Q: How does a binder cover exposed oily side chains while also satisfying the charges around them? That is the problem at this site on a nucleic acid-binding protein from Methanobrevibacter, where an aromatic-rich helical surface lies among acidic and basic residues.

The target is: MTKPVFYDTDCLSSFLQINRIDLLKKEYSKIIISAKVKEELFDKNTPEKIKNRLTSIIQEGYVEIKDLEFGSAEFEQYYEFITDDKTEDIGKGELSVISLAIVKNGILASNNLNDVCYFVKKYNLEHVTTSKIIVTCYEKRYLTFDEADKIWKELLKNPKHPQMSFKDFYDKNDKMCYE

The starting nanobody is: DVQLVESGGGLVQAGGSLRVSCAASGRTSSTWYYGWFRQAPGKEREFVAAILWKGADTYYADSVKGRFTISRDSAKNTVYLQMNSLKPEDTAVYYCAALESKDYRLMYLPEEYDYWGQGTQVTVSS

A: Structures and outcomes here all come from computed predictions, not measurements. Numbering runs sequentially along each chain, not by an antibody scheme. Every residue we discuss from 70 to 92 is the target's, and all others are the binder's.

Q: The first round combines L52->Y, K54->H and Y104->N. L52 rests on the target's I82, K54 pairs with D85 and E88, and Y104 covers F70, G71, F75, E76 and Y79, hydrogen bonding to E76. Is this variant worse at binding than the start?

A: Yes, it is predicted to be far worse, with no reliable placement on the target. Losing a broad ring and a firm positive charge could both hurt, but their effects cannot be separated.

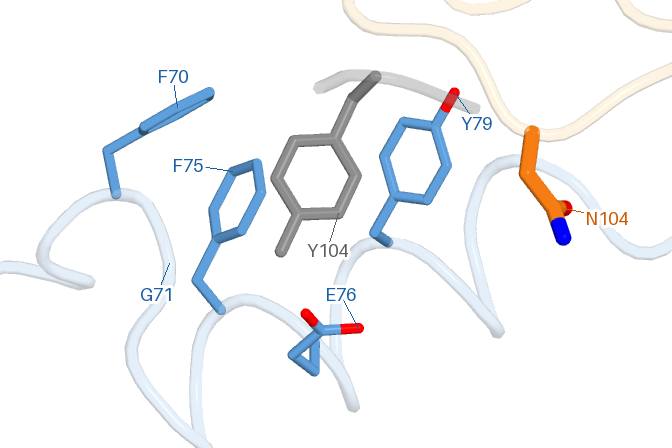
Y104->N, laid onto the earlier pose by F70, F75 and Y79, with the old side chain gray, the new one orange and target residues blue. Each close-up shows one of several predicted models, with close polar atoms joined by dashes; the text counts only contacts that most of the models share.

Q: Does G55->F leave affinity intact? The backbone of G55, in CDR2, hydrogen bonds to K92.

A: No, predicted affinity drops steeply, and the binding geometry becomes uncertain. There is probably no room for a ring where this loop approaches the target.

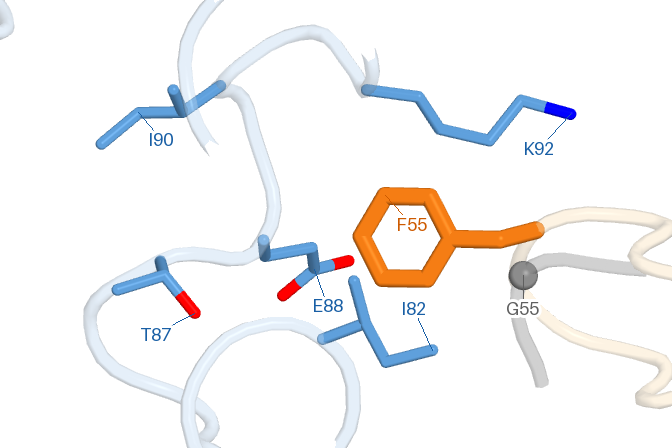
G55->F with the target's I82, E88 and K92.

Q: Y108, in CDR3, has no steady contact. Is binding lost with Y108->W?

A: No, it's preserved in the prediction. Tryptophan reaches F70 while K54 stops packing on E88, for no clear gain, so tyrosine stays.

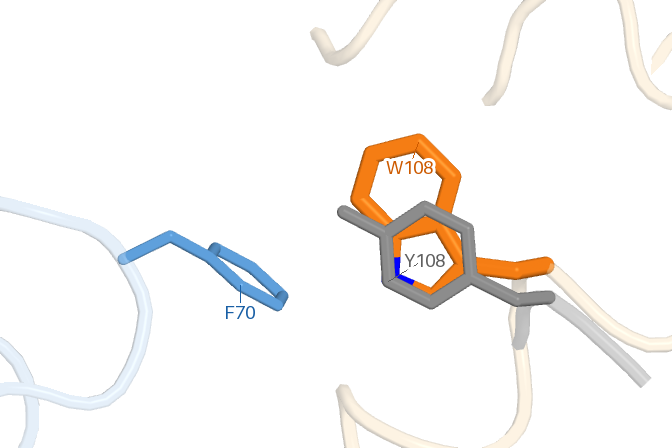
Y108->W with the target's F70.

Q: How do G55->A, E100->L and M107->L alter recognition? G55 has its backbone bond to K92, E100 has no regular partner, and M107 lies against F70.

A: Predicted recognition improves, and this becomes the working design. A55 keeps the bond and adds packing on I82, while neither new leucine makes steady contact. L52 gains Y79, and Y59 loses F75. A methyl may fill a gap too small for a ring, though the credit belongs to the group.

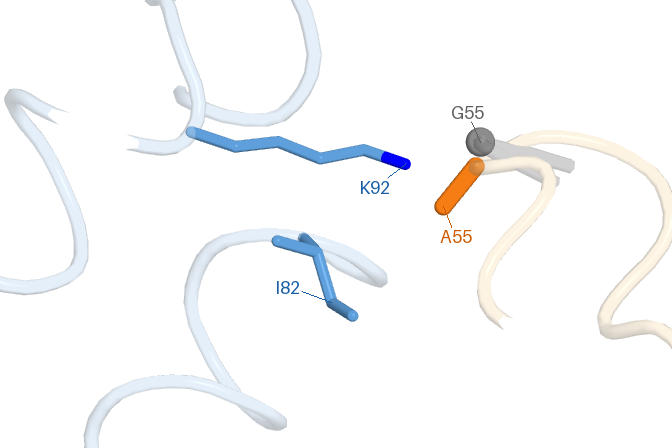
G55->A with the target's I82 and K92.

Q: Y33, in CDR1, hydrogen bonds to Y79. Is the Y33->F variant worse than the working design?

A: No, it is predicted to be better, and it is kept. F33 packs on Y79 and Y59 regains F75, although Y108 comes away from F70. The hydroxyl may not have repaid the cost of shedding its water.

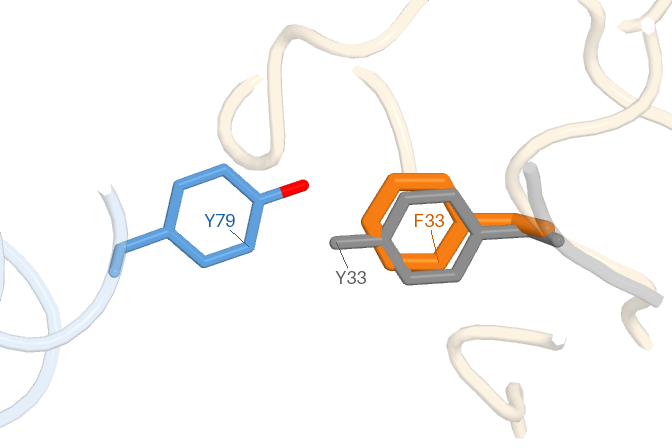
Y33->F with the target's Y79.

Q: L109 has no lasting contact with the target. Does L109->I leave affinity intact?

A: Yes, predicted affinity is intact. Isoleucine makes no steady contact either, which likely explains the indifference. Leucine stays.

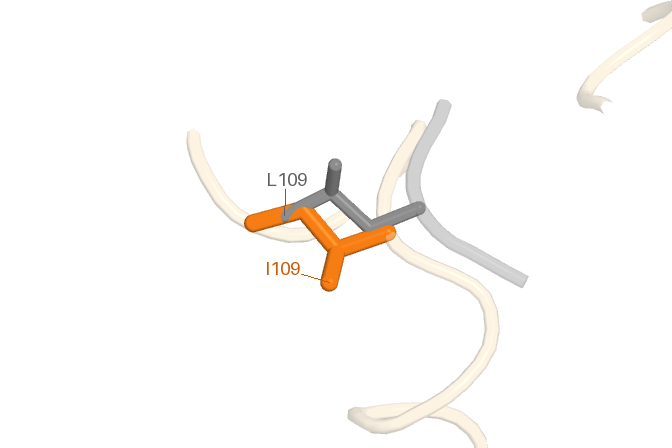
L109->I, with no target residue near enough to draw.

Q: Is binding lost with W32->S, L52->V, Y104->F and R105->F? W32 touches T83, L52 spans Y79, I82 and T83, Y104 covers the aromatic patch and bonds to E76, and R105 forms a salt bridge with E76.

A: Yes, predicted binding declines sharply, and no trustworthy pose emerges. Smaller side chains may leave gaps along the helix, and E76 loses its polar partners, but no single cause is isolated.

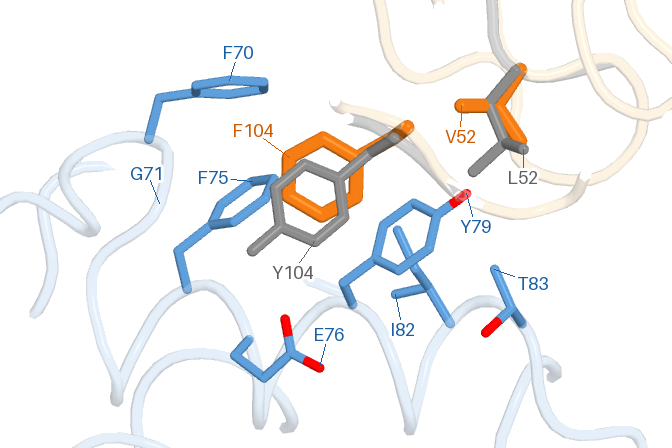
Y104->F and L52->V, laid onto the earlier pose by F70, E76, Y79 and I82.

Q: How do F33->V, L52->M, Y59->I and Y104->A alter recognition? F33 and L52 both meet Y79, Y59 lies on F70 and F75, and Y104 reaches all of these.

A: Predicted recognition worsens greatly, with no dependable docking. Removing so many rings plausibly strips the cover from the target's aromatics.

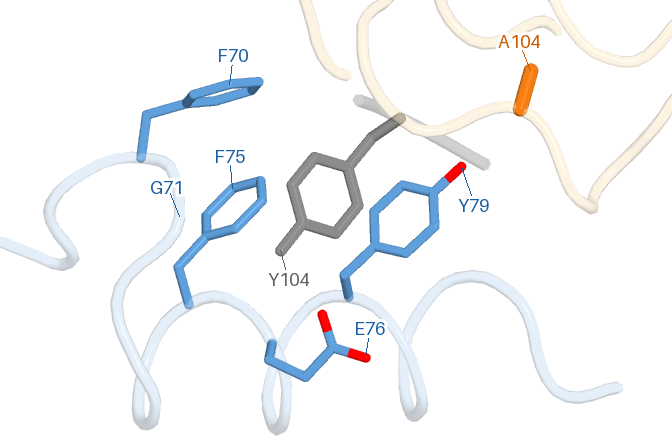
Y104->A, laid onto the earlier pose by F70, F75 and Y79.

Q: Take Y59->N alone, replacing that ring on F70 and F75. Is this variant worse?

A: Yes, far worse in the model. Asparagine only grazes F70, and is probably too short and polar to cover the phenylalanines.

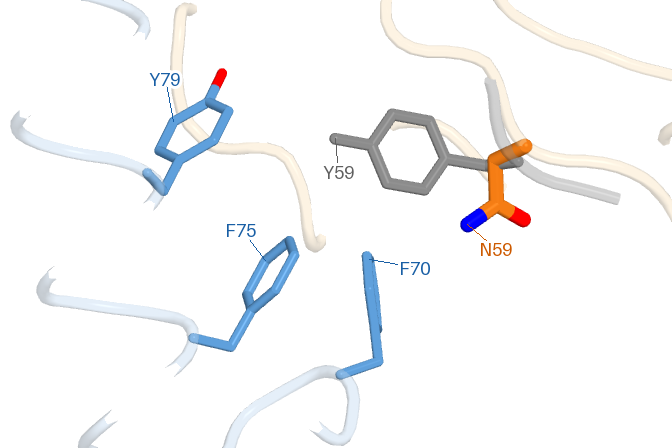
Y59->N with the target's F70, F75 and Y79.

Q: Does Y104->L leave affinity intact? Tyrosine packs on F70, G71, F75 and Y79 and bonds to E76.

A: No, predicted affinity falls a long way. Leucine holds only F75 and Y79. L52 also loses Y79, R105 its bridge to E76, and L107 a contact it has made with F70. Hydrophobicity alone seems insufficient, and a broad ring may help seat its neighbours.

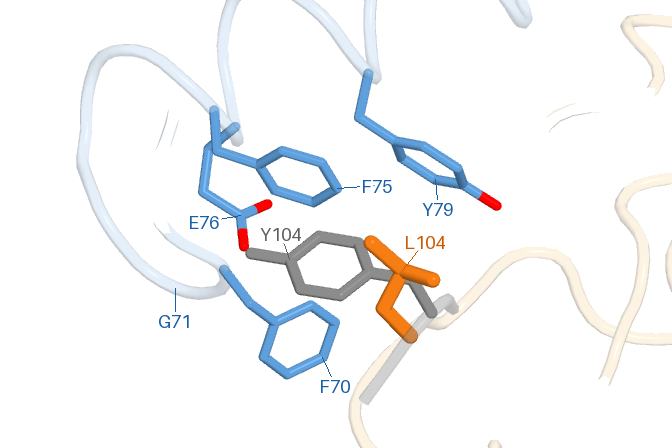
Y104->L with the target's F70, F75, E76 and Y79.

Q: Is binding lost with T31->V, A56->G, Y104->W and Y108->M? T31 and Y108 lack steady contacts, A56 brushes K92, and Y104 sits on the aromatic patch, bonded to E76.

A: No, binding is predicted to strengthen, and all four enter the working design. W104 covers the patch and packs on E76 without the hydrogen bond, and M108 reaches F70. V31 makes no steady contact, and G56 still just brushes K92. Wider nonpolar coverage may be responsible, though no substitution is isolated.

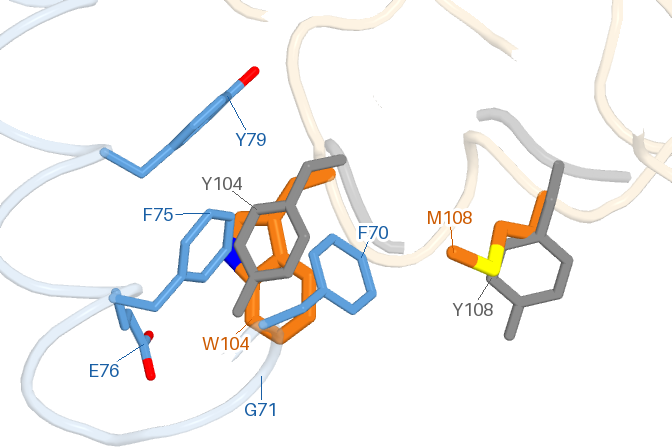
Y104->W and Y108->M with the target's F70, F75, E76 and Y79.

Q: How do D57->I, Y59->F and K102->R alter recognition? D57 bonds to Y78, touches I82 and pairs with K92. Y59 covers F70 and F75, and the backbone of K102 bonds to Y79.

A: Predicted recognition is much poorer. F59 keeps its packing, and R102 keeps the backbone bond while adding a salt bridge to E80 and a hydrogen bond to T83. I57 retains only I82, so the likeliest cost is leaving Y78 and K92 without their acidic partner.

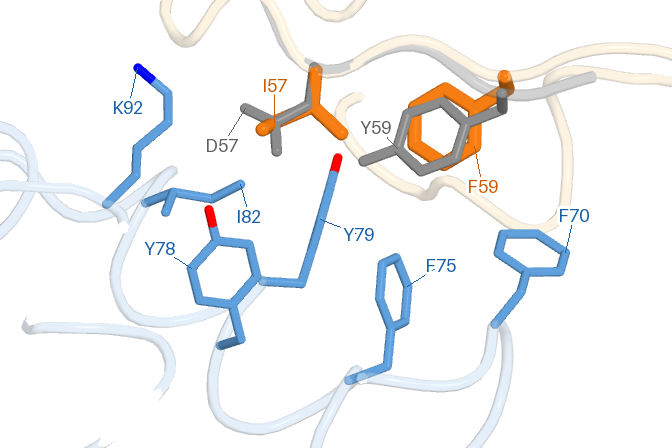
D57->I and Y59->F with the target's F70, F75, Y78 and K92.

Q: L107 rests on F70. Is the L107->M variant worse?

A: No, the two are computed to be about equivalent. Methionine also rests on F70, suggesting that either nonpolar chain serves. Leucine is retained.

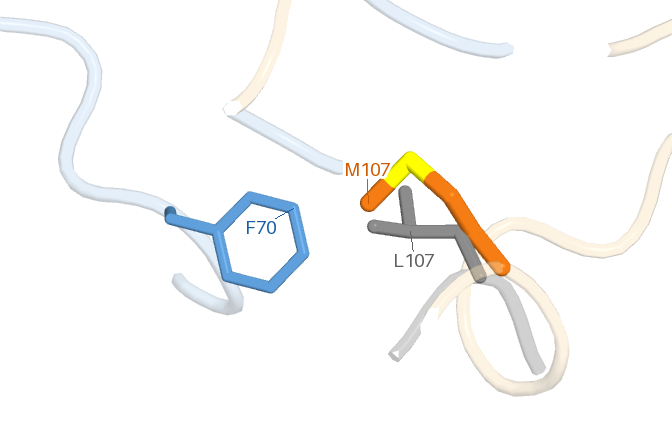
L107->M with the target's F70.

Q: Do W32->Y, F33->Y and W104->Y leave affinity intact? W32 packs on T83, F33 on Y79, and W104 across the aromatic patch.

A: No, expected affinity drops heavily. Y32 loses T83 and D57 slips off I82, while Y33 adds a hydrogen bond to Y79 and Y104 keeps the same partners. Smaller rings and the restored hydroxyl at 33 may contribute, but the contacts hardly explain so large a fall.

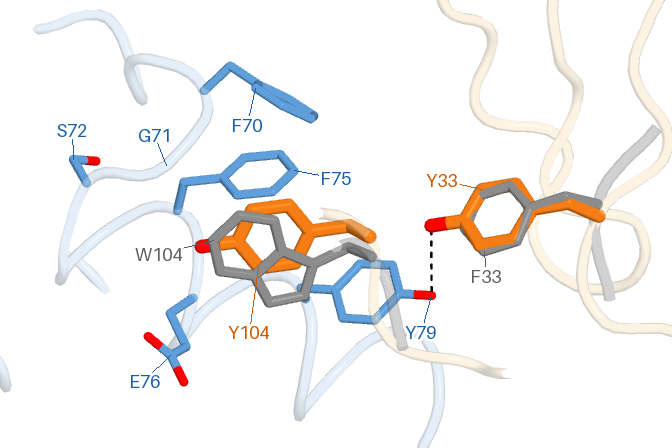
W104->Y and F33->Y with the target's F70, F75, E76 and Y79.

Q: L52 nestles against Y79, I82 and T83. Is binding lost with L52->R?

A: Yes, predicted binding declines severely, leaving no credible pose. A long, charged side chain probably fits poorly in this largely nonpolar spot.

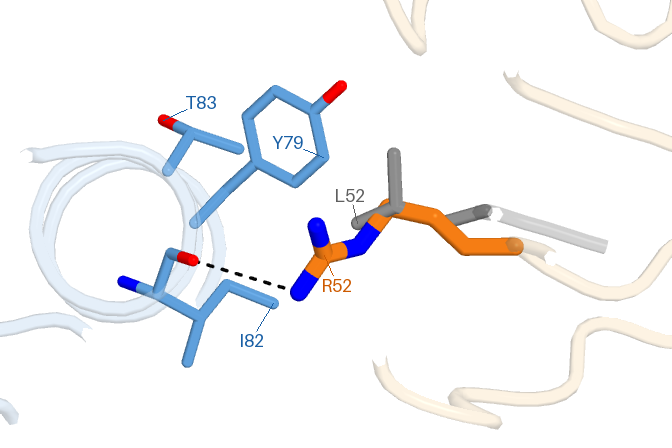
L52->R with the target's Y79, I82 and T83.

Q: How do L52->M, K54->Y, D57->L and W104->D alter recognition? L52 packs on the helix, K54 pairs with E88, D57 engages Y78, I82 and K92, and W104 covers the aromatics and E76.

A: Predicted recognition deteriorates badly, and the placement is unreliable. The salt bridges from CDR2 can no longer form, and an acid would face E76, any of which could matter.

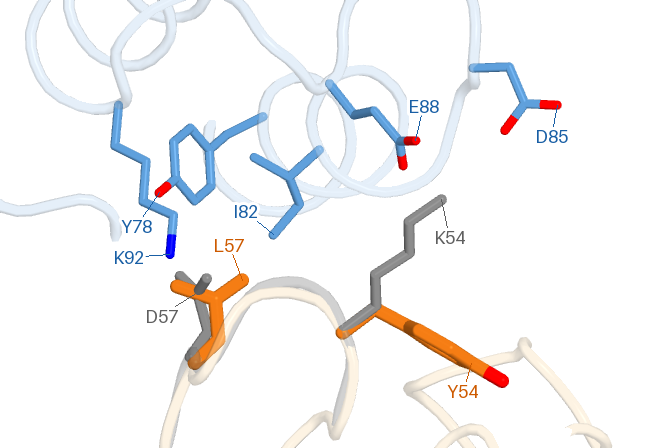
K54->Y and D57->L, laid onto the earlier pose by Y78, E88 and K92.

Q: Is a variant with L52->K, A55->W, G56->D and M108->V worse? L52 lies on Y79, I82 and T83, A55 meets I82 and K92, G56 skims K92, and M108 touches F70.

A: Yes, it is predicted to be far worse, without a convincing pose. Charge at 52 and bulk at 55 echo earlier single substitutions and are the natural suspects.

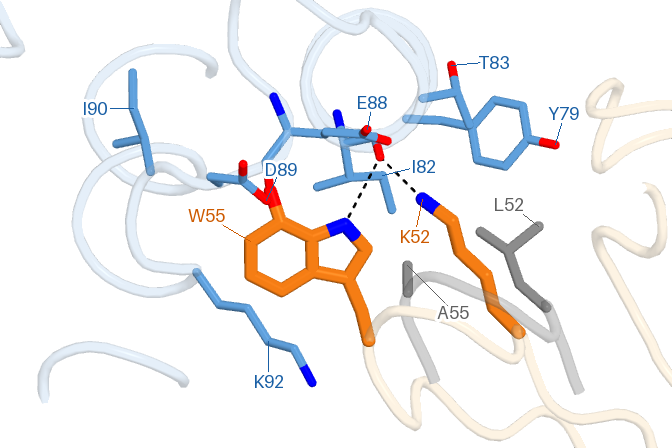
L52->K and A55->W with the target's Y79, I82, T83 and K92.

Q: Do K54->I, W104->Y, L107->M and M108->F leave affinity intact? K54 pairs with E88, W104 spans the aromatic patch and G71, and L107 and M108 touch F70.

A: No, predicted affinity drops. I54 barely reaches E88, and Y104 bonds to E76 but loses G71. M107 and F108 both hold F70, and K102 gains T83. Since L107->M alone is neutral, the lost salt bridge and smaller ring at 104 are plausible causes.

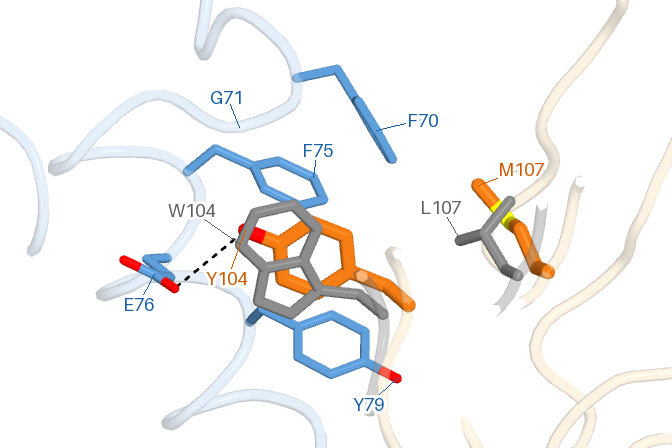
W104->Y and L107->M with the target's F70, F75, E76 and Y79.

Q: Which design comes out best overall?

A: The one carrying T31->V, Y33->F, G55->A, A56->G, E100->L, Y104->W, M107->L and Y108->M. It is predicted to bind far better than the start, with a confidently modelled interface.

Its sequence is: DVQLVESGGGLVQAGGSLRVSCAASGRTSSVWFYGWFRQAPGKEREFVAAILWKAGDTYYADSVKGRFTISRDSAKNTVYLQMNSLKPEDTAVYYCAALLSKDWRLLMLPEEYDYWGQGTQVTVSS

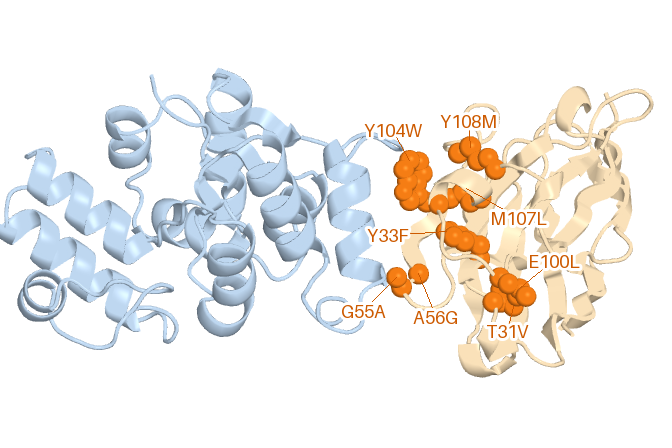
The final complex, with the target pale blue, the binder pale orange and side chains that differ from the start as orange spheres.

Q: What does this target want from a binder?

A: The predictions favor broad rings over the target's F70, F75 and Y79: tryptophan at binder position 104, tyrosine at 59, and phenylalanine rather than tyrosine at 33. Along the helix, they favor leucine at 52 and a small residue at 55, with W32 against T83. Positions 107 and 108 accept more than one hydrophobic side chain beside F70.

The best design also keeps K54 opposite E88, D57 opposite Y78 and K92, and R105 opposite E76, though these are only ever changed in combinations. The predictions argue against bulk at 55, positive charge at 52, giving up the ring at 59 or 104, and trading those salt bridges for oily side chains.